# Shaping a nanobody against a bacterial nucleotidyl transferase domain

Our starting design is a nanobody that sits across a helix and a neighbouring strand of its target, a bacterial polymerase nucleotidyl transferase domain-containing protein. Every structure here is a computed prediction, and every outcome is judged from the modelled interface rather than measured.

Here is the target: MLYTSDTSRQIENIANLLADELNPERIILFGSYAWGVPAKDSDLDLLVIVPESDLKPTRRAIKAHRCLIGIPVAVDILVRTKAEVERAKTIPSSLIKKIVEKGKIIF

And here is the starting nanobody: QVQLVESGGGLVQAEGSLRLSCLVSGDIEFTIYMGWYRQAPGKQREFVARINSEGTTKYADSVRGRFTISKDNSKKTLYLQMGSLQPEDTAVYYCRLTDFEEYWGQGTQVTVSS

Modelled complex:
Amino acid sequence: MLYTSDTSRQIENIANLLADELNPERIILFGSYAWGVPAKDSDLDLLVIVPESDLKPTRRAIKAHRCLIGIPVAVDILVRTKAEVERAKTIPSSLIKKIVEKGKIIF
Amino acid sequence: QVQLVESGGGLVQAEGSLRLSCLVSGDIEFTIYMGWYRQAPGKQREFVARINSEGTTKYADSVRGRFTISKDNSKKTLYLQMGSLQPEDTAVYYCRLTDFEEYWGQGTQVTVSS
């Protein structure tokens, strides 16, 4: 484990808020908290996979960040549909493929 | 290696009750979510109930007030108490857990006769 019990509690709280707002199929932790050594000021990097969305990816990220207003933890959030994830997995160097294959599933 | 084994399903009359159990075995480090899902014949698997590590629960609207999720950490067991069962609750019920990976049980059949 590369982070404290306080960090684990923050991750759970953030996952709870995102799950309630977005009704995802899965939330996956990536970046330094999943694959590396997080620095003191590292953001939490999250991929949120939803069944469907009528919004463009940037609008989905704005919606996700809005439910975290007031949370004292910096988070980078990608929101993708199941279909978008399956398409990205066919691209050998895609970030989404790496996240799905090597990320840590927290929801 | 984490394994989930469901039990407690069966045939029950409408308005009856069942309690499902999900026994978790293996080394678990970060269990953020445990939950129940169900799949009726010809339908997509749907969310039923979940519980987080702090004991906070959430339910699908279709089961709110009739089903209760709970867990016993000492027994490594997740429960689903199902009351006021109706024929539309007929499905295979699956236990799900996340601990940096996603785990599913093999399912237990619940059949509610009218």

Numbering runs sequentially along each chain, without an antibody scheme. In the binder's CDR1, Ile32 and Tyr33 rest on target Ile106 and Phe107, respectively. CDR2 faces the helix, where Arg50 forms a salt bridge with target Asp20 and Ser53 hydrogen-bonds to target Glu12. CDR3 follows the strand, pairing the backbone of Phe100 with that of target Ile105.

Each round makes substitutions in the best binder so far, which we call the parent.

## Round 1

We begin with phenylalanine 30 to asparagine, isoleucine 32 to asparagine and aspartate 99 to glutamine. Ile32 leans on target Ile106, while Phe30 and Asp99 only graze target Ser8 and Ile105, respectively.

Predicted binding is about the same, so the parent stays. Neither asparagine finds a lasting contact, and Gln99 remains marginal. Binder Thr31 now meets target Glu12, perhaps offsetting the lost hydrophobic packing.

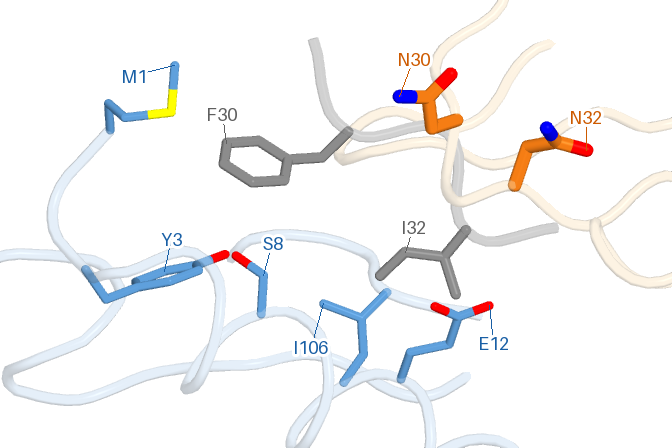
Isoleucine 32 and phenylalanine 30 each become asparagine near target Ser8, Glu12 and Ile106, with old side chains gray, new ones orange and target residues blue. The close-ups each come from a single predicted structure, whose polar contacts are dashed; the text counts only contacts that most of the models share.

## Round 2

Now take glutamate 102 to aspartate, shortening a CDR3 side chain that forms a salt bridge with target Arg26.

The result is weaker predicted binding, and we keep the parent. The variant cannot be placed reliably on the target. Since the charge is conserved, glutamate's extra reach and flexibility probably suit this spot better.

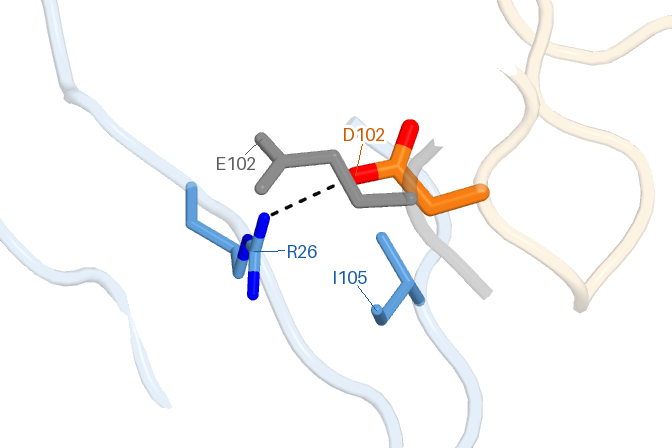
Glutamate 102 to aspartate, beside target Arg26 and Ile105.

## Round 3

In CDR1, we try tyrosine 33 to phenylalanine. The tyrosine lies against target Asn16 and Phe107, hydrogen-bonding to the side chain and backbone of that asparagine.

Predicted binding is stronger, and this becomes the parent. Phe33 gives up the hydrogen bonds but stays on target Phe107. Elsewhere, binder Phe30 gains target Arg9 and binder Phe100 gains target Ile11, while binder Thr98 leaves target Phe107. Removing the hydroxyl may let the loops settle into better overall packing.

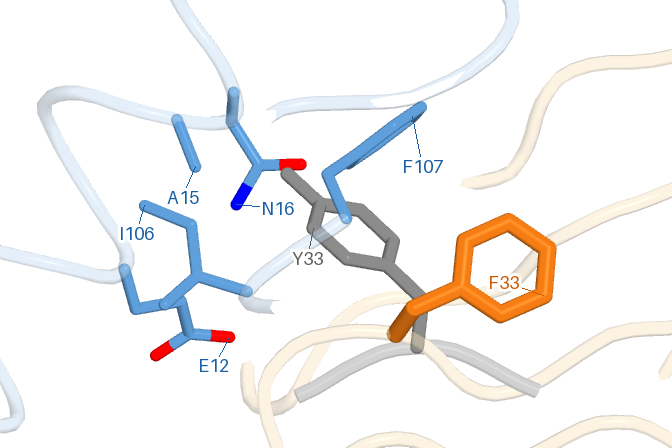
Tyrosine 33 to phenylalanine, among target Ala15, Asn16, Ile106 and Phe107.

## Round 4

Next come asparagine 52 to serine and glutamate 102 to tryptophan. Asn52, in CDR2, brushes target Glu12 and Asn16. Glu102 pairs with target Arg26 and rests on target Ile105.

This makes predicted binding much weaker, and the parent stands. No dependable arrangement emerges. Trading a salt bridge for a bulky neutral ring is a plausible cause, though the serine may contribute.

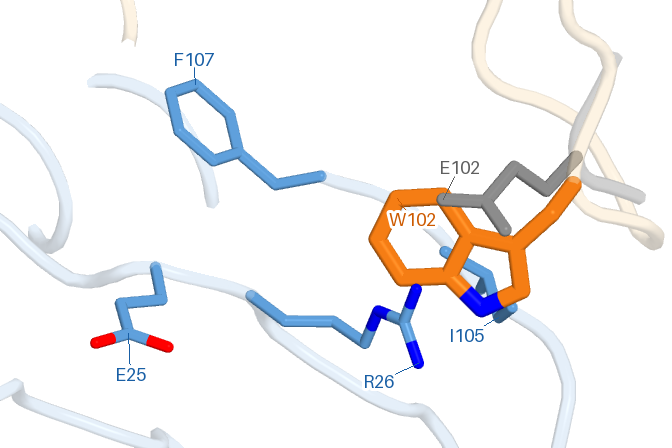
Glutamate 102 to tryptophan, overlaid on the parent's pose near target Arg26 and Ile105.

## Round 5

Within CDR2, we change arginine 50 to isoleucine and lysine 58 to tyrosine. Arg50 bridges to target Asp20 and lies on target Phe107, whereas Lys58 scarcely reaches that aspartate.

Predicted binding is far weaker, so neither substitution is kept. The binder's placement becomes uncertain. Arginine offers both a positive charge and a long surface for packing, and losing that combination may be the larger cost.

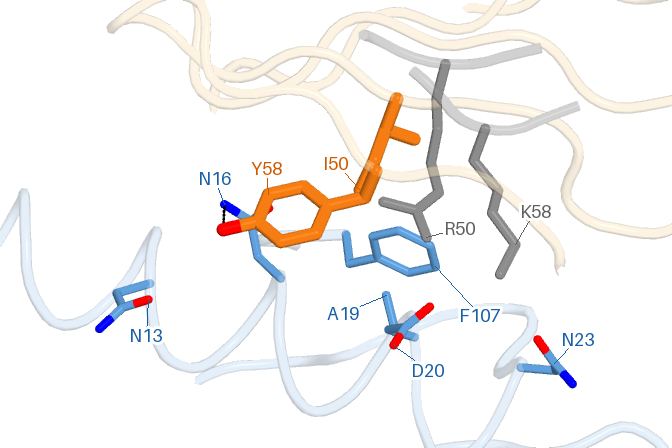
Arginine 50 to isoleucine and lysine 58 to tyrosine, with target Asp20, Asn23 and Phe107.

## Round 6

This round combines phenylalanine 33 to leucine, arginine 50 to tryptophan and threonine 98 to serine. Phe33 and Arg50 share target Phe107, and Arg50 also holds target Asp20. Thr98, in CDR3, contacts target Ile105 and hydrogen-bonds to the backbone of target Ile106.

We get much weaker predicted binding and retain the parent. There is no trustworthy pose to inspect. The salt bridge cannot survive and the packing is probably disturbed, but we cannot apportion the loss.

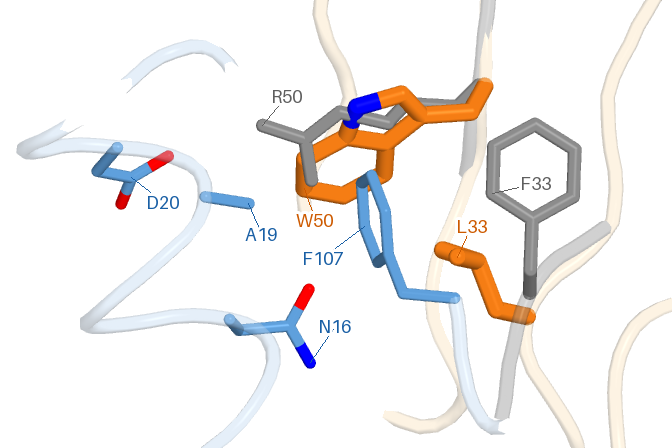
Arginine 50 to tryptophan and phenylalanine 33 to leucine, laid onto the parent's pose by target Asp20 and Phe107.

## Round 7

Consider threonine 56 to serine with glutamate 101 to glycine. Thr56, in CDR2, has no consistent partner, and Glu101, in CDR3, only skims target Lys104 and Ile105.

Predicted binding comes out stronger, and both substitutions go forward. Gly101 forms a backbone-to-backbone hydrogen bond with target Ile105. Binder Thr98 gains packing against target Ile106 and Phe107, although binder Phe100 loses target Lys104. Glycine plausibly lets the loop draw closer to the strand. Ser56 still makes no stable contact, but its effect is not separated out.

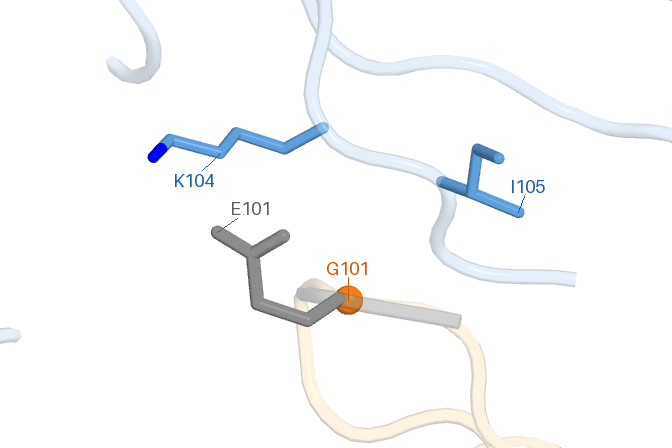
Glutamate 101 to glycine, alongside target Lys104 and Ile105.

## Round 8

We now pair threonine 31 to histidine with threonine 98 to valine. Thr31, in CDR1, grazes target Glu12. Thr98 sits against target Ile106 and Phe107 and hydrogen-bonds to the former's backbone.

Here predicted binding is weaker, and the parent remains. His31 still only grazes target Glu12, while Val98 loses the hydrogen bond but covers target Ile105, Ile106 and Phe107. These contacts alone do not tell us which substitution is responsible.

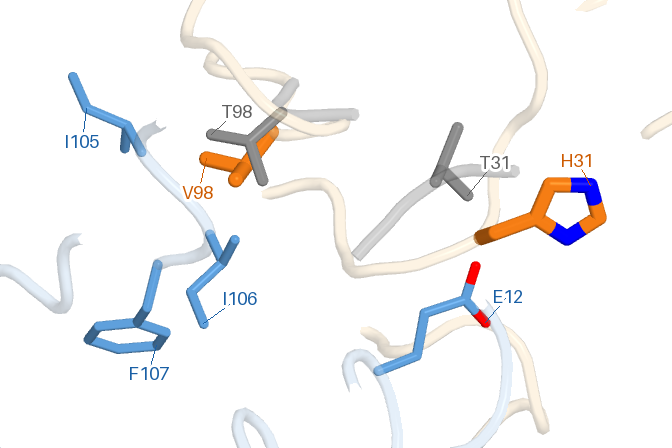
Threonine 98 to valine and threonine 31 to histidine, with target Glu12, Ile105, Ile106 and Phe107.

## Round 9

Back in CDR2, the substitutions are arginine 50 to aspartate and serine 53 to asparagine. Arg50 engages target Asp20 and Phe107, and Ser53 hydrogen-bonds to target Glu12 through its backbone and side chain.

Predicted binding becomes much weaker, and we set the pair aside. The modelled complex is too uncertain to read. An aspartate facing target Asp20 would likely turn attraction into repulsion, and asparagine may fit poorly in serine's place.

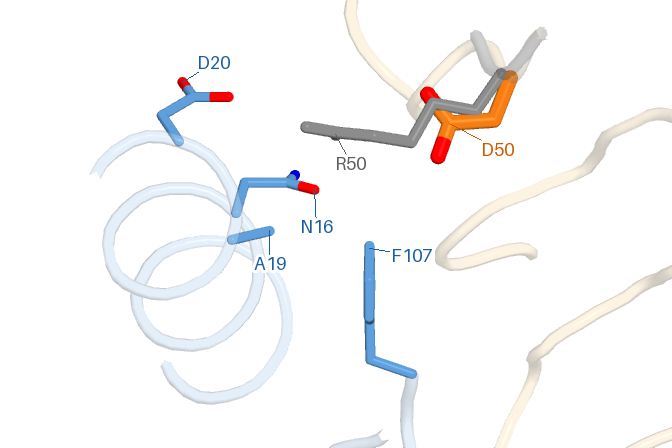
Arginine 50 to aspartate, superimposed on the parent's pose near target Asp20 and Phe107.

## Round 10

What about lysine 58 to histidine? The lysine makes only glancing contact with target Asp20.

Predicted binding is essentially unchanged, so we stay with the parent. His58 does form a hydrogen bond to target Asn23. At the rim of an interface, where water competes for polar groups, such a bond may add little.

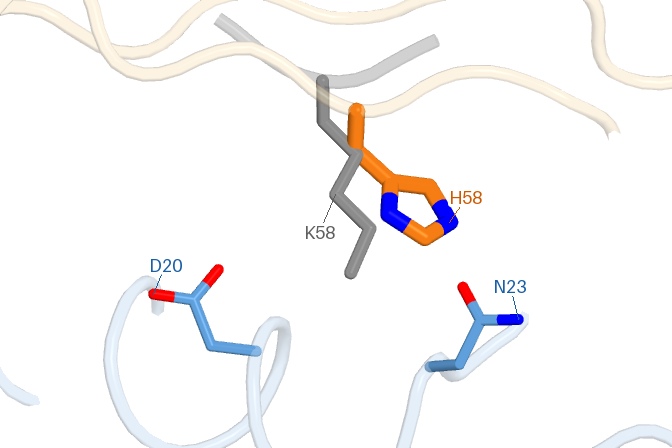
Lysine 58 to histidine, next to target Asp20 and Asn23.

## Round 11

Here we make isoleucine 32 to arginine, arginine 96 to leucine and phenylalanine 100 to tyrosine. Ile32 touches target Glu12 and Ile106. Arg96, in CDR3, hydrogen-bonds to the backbone of target Phe107 but lies near the like charge of target Arg26. Phe100 nestles among target Tyr3, Ser8, Ile11, Leu29 and Ile106.

Much weaker predicted binding leaves the parent in place. No convincing pose is found. Adding a charge and a hydroxyl beside hydrophobic surfaces, while losing Arg96's hydrogen bond, could outweigh any relief from repulsion.

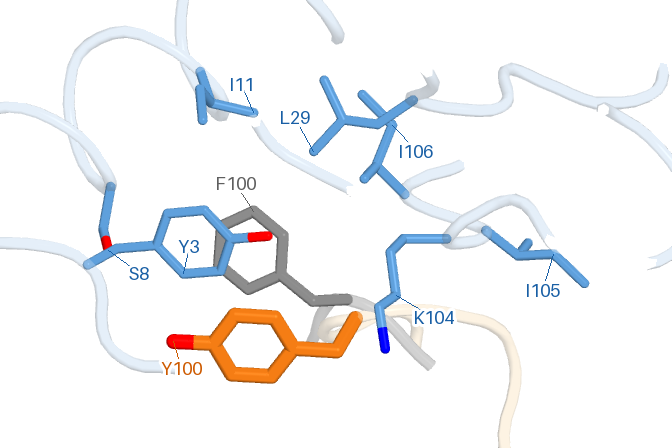
Phenylalanine 100 to tyrosine, overlaid on the parent's pose among target Tyr3, Ser8, Ile11, Leu29 and Ile106.

## Round 12

We turn to glycine 101 to tyrosine. The glycine's backbone hydrogen-bonds to that of target Ile105.

Predicted binding is far weaker, and glycine stays. Tyr101 loses the bond and merely brushes target Lys104 and Ile105. Binder Thr98 also loses its packing on target Ile106 and Phe107, as does binder Phe100 on target Leu29. A large side chain here seems to hold the loop away from the strand.

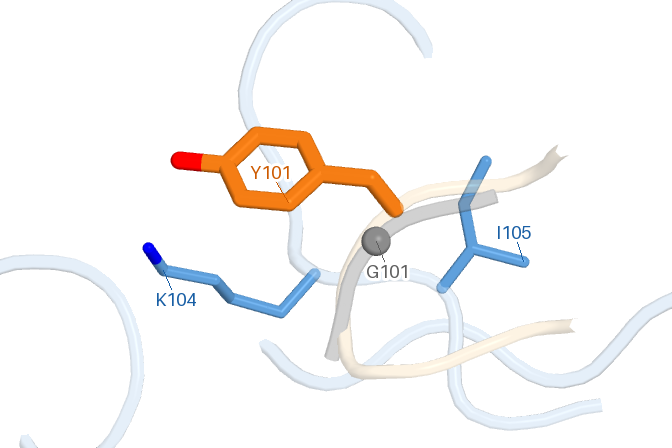
Glycine 101 to tyrosine, beside target Lys104 and Ile105.

## Round 13

This round brings phenylalanine 30 to tyrosine, lysine 58 to arginine and glutamate 102 to aspartate. Phe30 rests on target Ser8 and Arg9, Lys58 skims target Asp20, and Glu102 engages target Arg26 and Ile105.

Together they give much weaker predicted binding, and none is kept. Tyr30 retains target Ser8 but loses target Arg9. Yet Arg58 gains packing and a salt bridge with target Asp20, and Asp102 preserves the glutamate's contacts. Aspartate is a suspect, given round 2, but the contacts do not explain so large a drop.

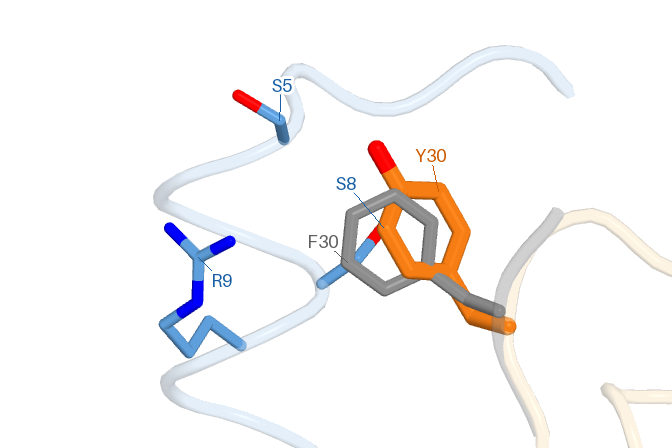
Phenylalanine 30 to tyrosine, near target Ser5, Ser8 and Arg9.

## Round 14

Next are phenylalanine 30 to serine and glycine 101 to glutamate. Phe30 lies on target Ser8 and Arg9, and Gly101 pairs with the backbone of target Ile105.

Predicted binding is weaker than the parent's, so we discard both. Ser30 hardly reaches target Ser8, Glu101 lacks the backbone bond, and binder Thr98 stops packing against target Ile106. That fits a preference for glycine at 101, though removing the ring at 30 may also matter.

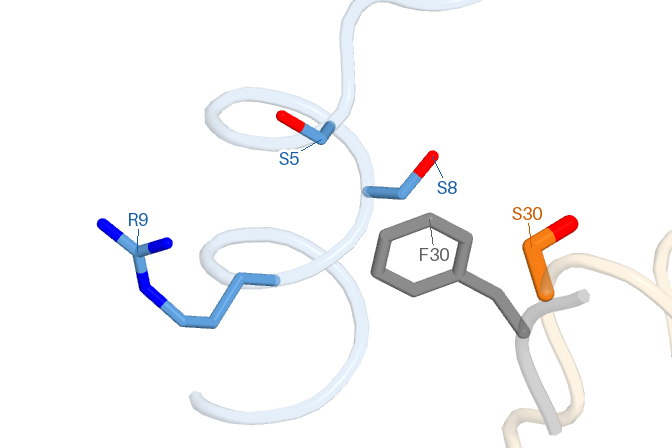
Phenylalanine 30 to serine, with target Ser5, Ser8 and Arg9.

## Round 15

Now we try isoleucine 32 to histidine and threonine 98 to tyrosine. Both original residues touch target Ile106, with Thr98 bonding to its backbone. Ile32 also meets target Glu12, and Thr98 meets target Phe107.

The variant's predicted binding is much weaker, and the parent carries on. Its successor has no well-defined position on the target. Tyrosine may be too large for the space beside the strand, and histidine too polar to replace isoleucine.

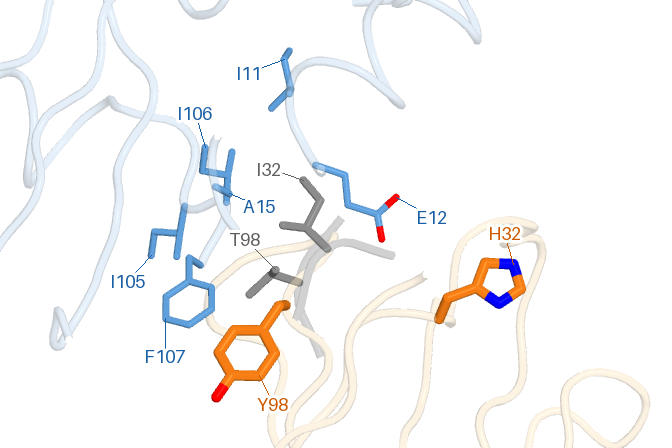
Threonine 98 to tyrosine and isoleucine 32 to histidine, laid onto the parent's pose by target Glu12, Ile106 and Phe107.

## Round 16

Take threonine 31 to isoleucine, isoleucine 32 to leucine and threonine 98 to valine. Thr31 brushes target Glu12, and Ile32 rests on target Glu12 and Ile106. Thr98 contacts target Ile106 and Phe107, hydrogen-bonding to the strand's backbone.

Stronger predicted binding makes this the new parent. Ile31 has no regular partner, Leu32 keeps its predecessor's contacts, and Val98 spans target Ile105, Ile106 and Phe107. Binder Phe33 gains target Ala15 and Asn16, while binder Phe100 loses target Leu29. CDR1 may now fit the helix more snugly, though no single substitution can take the credit.

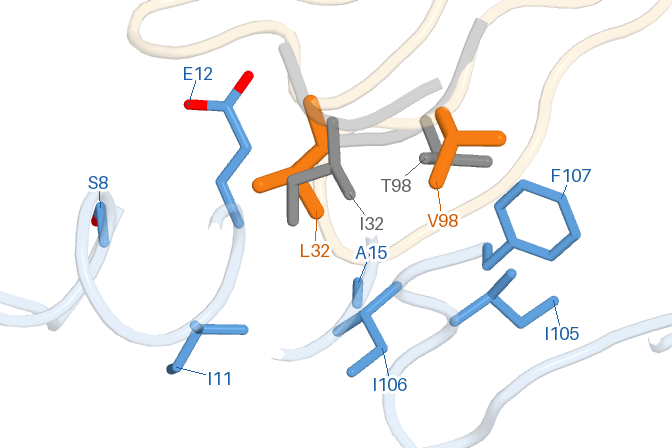
Isoleucine 32 to leucine and threonine 98 to valine, among target Glu12, Ala15, Ile105, Ile106 and Phe107.

## Round 17

In CDR2, we change glutamate 54 to glycine. The glutamate lightly touches target Arg9 and Glu12.

Predicted binding holds about level, and the parent is retained. Gly54 just grazes target Glu12. Lying near both a positive and a negative residue, the glutamate probably contributes little on balance.

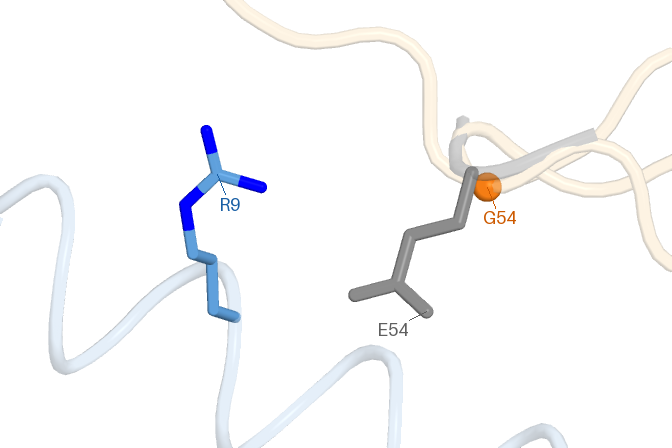
Glutamate 54 to glycine, near target Arg9.

## Round 18

In CDR1, the substitution is isoleucine 31 to histidine. The isoleucine has no persistent contact with the target.

Predicted binding turns weaker, so isoleucine stays. His31 finds no partner either, but binder Phe100 loses its packing against target Ser8. The effect is presumably indirect, perhaps through loop shape, and suggests that histidine also contributes to the loss in round 8.

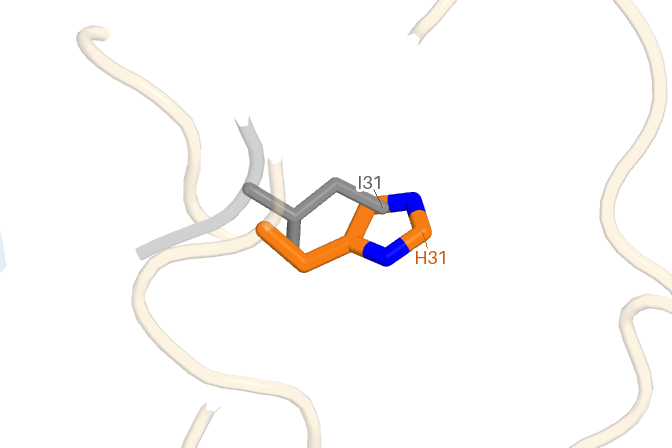
Isoleucine 31 to histidine, with no target residue close enough to draw.

## The resulting design

The best design overall comes from round 16, and its predicted binding is much stronger than the starting nanobody's. It carries the new residues Ile31, Leu32, Phe33, Ser56, Val98 and Gly101, and its interface is modelled with confidence.

Here is its sequence: QVQLVESGGGLVQAEGSLRLSCLVSGDIEFILFMGWYRQAPGKQREFVARINSEGSTKYADSVRGRFTISKDNSKKTLYLQMGSLQPEDTAVYYCRLVDFGEYWGQGTQVTVSS

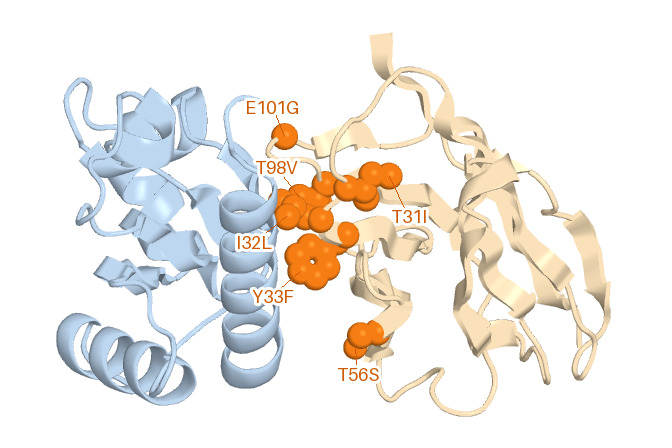
The whole final complex, with the target pale blue, the binder pale orange and side chains that differ from the start as orange spheres.

So what does this target want? The predictions favor a hydrophobic centre spanning its helix and strand. Binder Leu32 and Phe33 reach from the helix to target Ile106, and phenylalanine is preferred to tyrosine at 33. A compact Val98 covers target Ile105 through Phe107, while binder Phe100 fits among target Tyr3, Ser8, Ile11 and Ile106. The backbones of binder Phe100 and Gly101 pair with target Ile105, and glycine is the only residue tried at 101 that makes this bond.

Around that centre, the predictions favor keeping matched polar partners: binder Arg50 for target Asp20, binder Ser53 for target Glu12, and glutamate rather than aspartate at binder 102 for target Arg26. Binder Asn52 and Arg96 add hydrogen bonds to target Asn16 and the backbone of target Phe107, respectively. Binder positions 54 and 58 each tolerate the one substitution tested alone.

The clearest things to avoid in the binder are histidine at 31, bulk at 101 and a shortened acid at 102. On the less direct evidence of combined substitutions, the predictions also disfavor replacing Arg50 or putting a large ring at 98 or 102.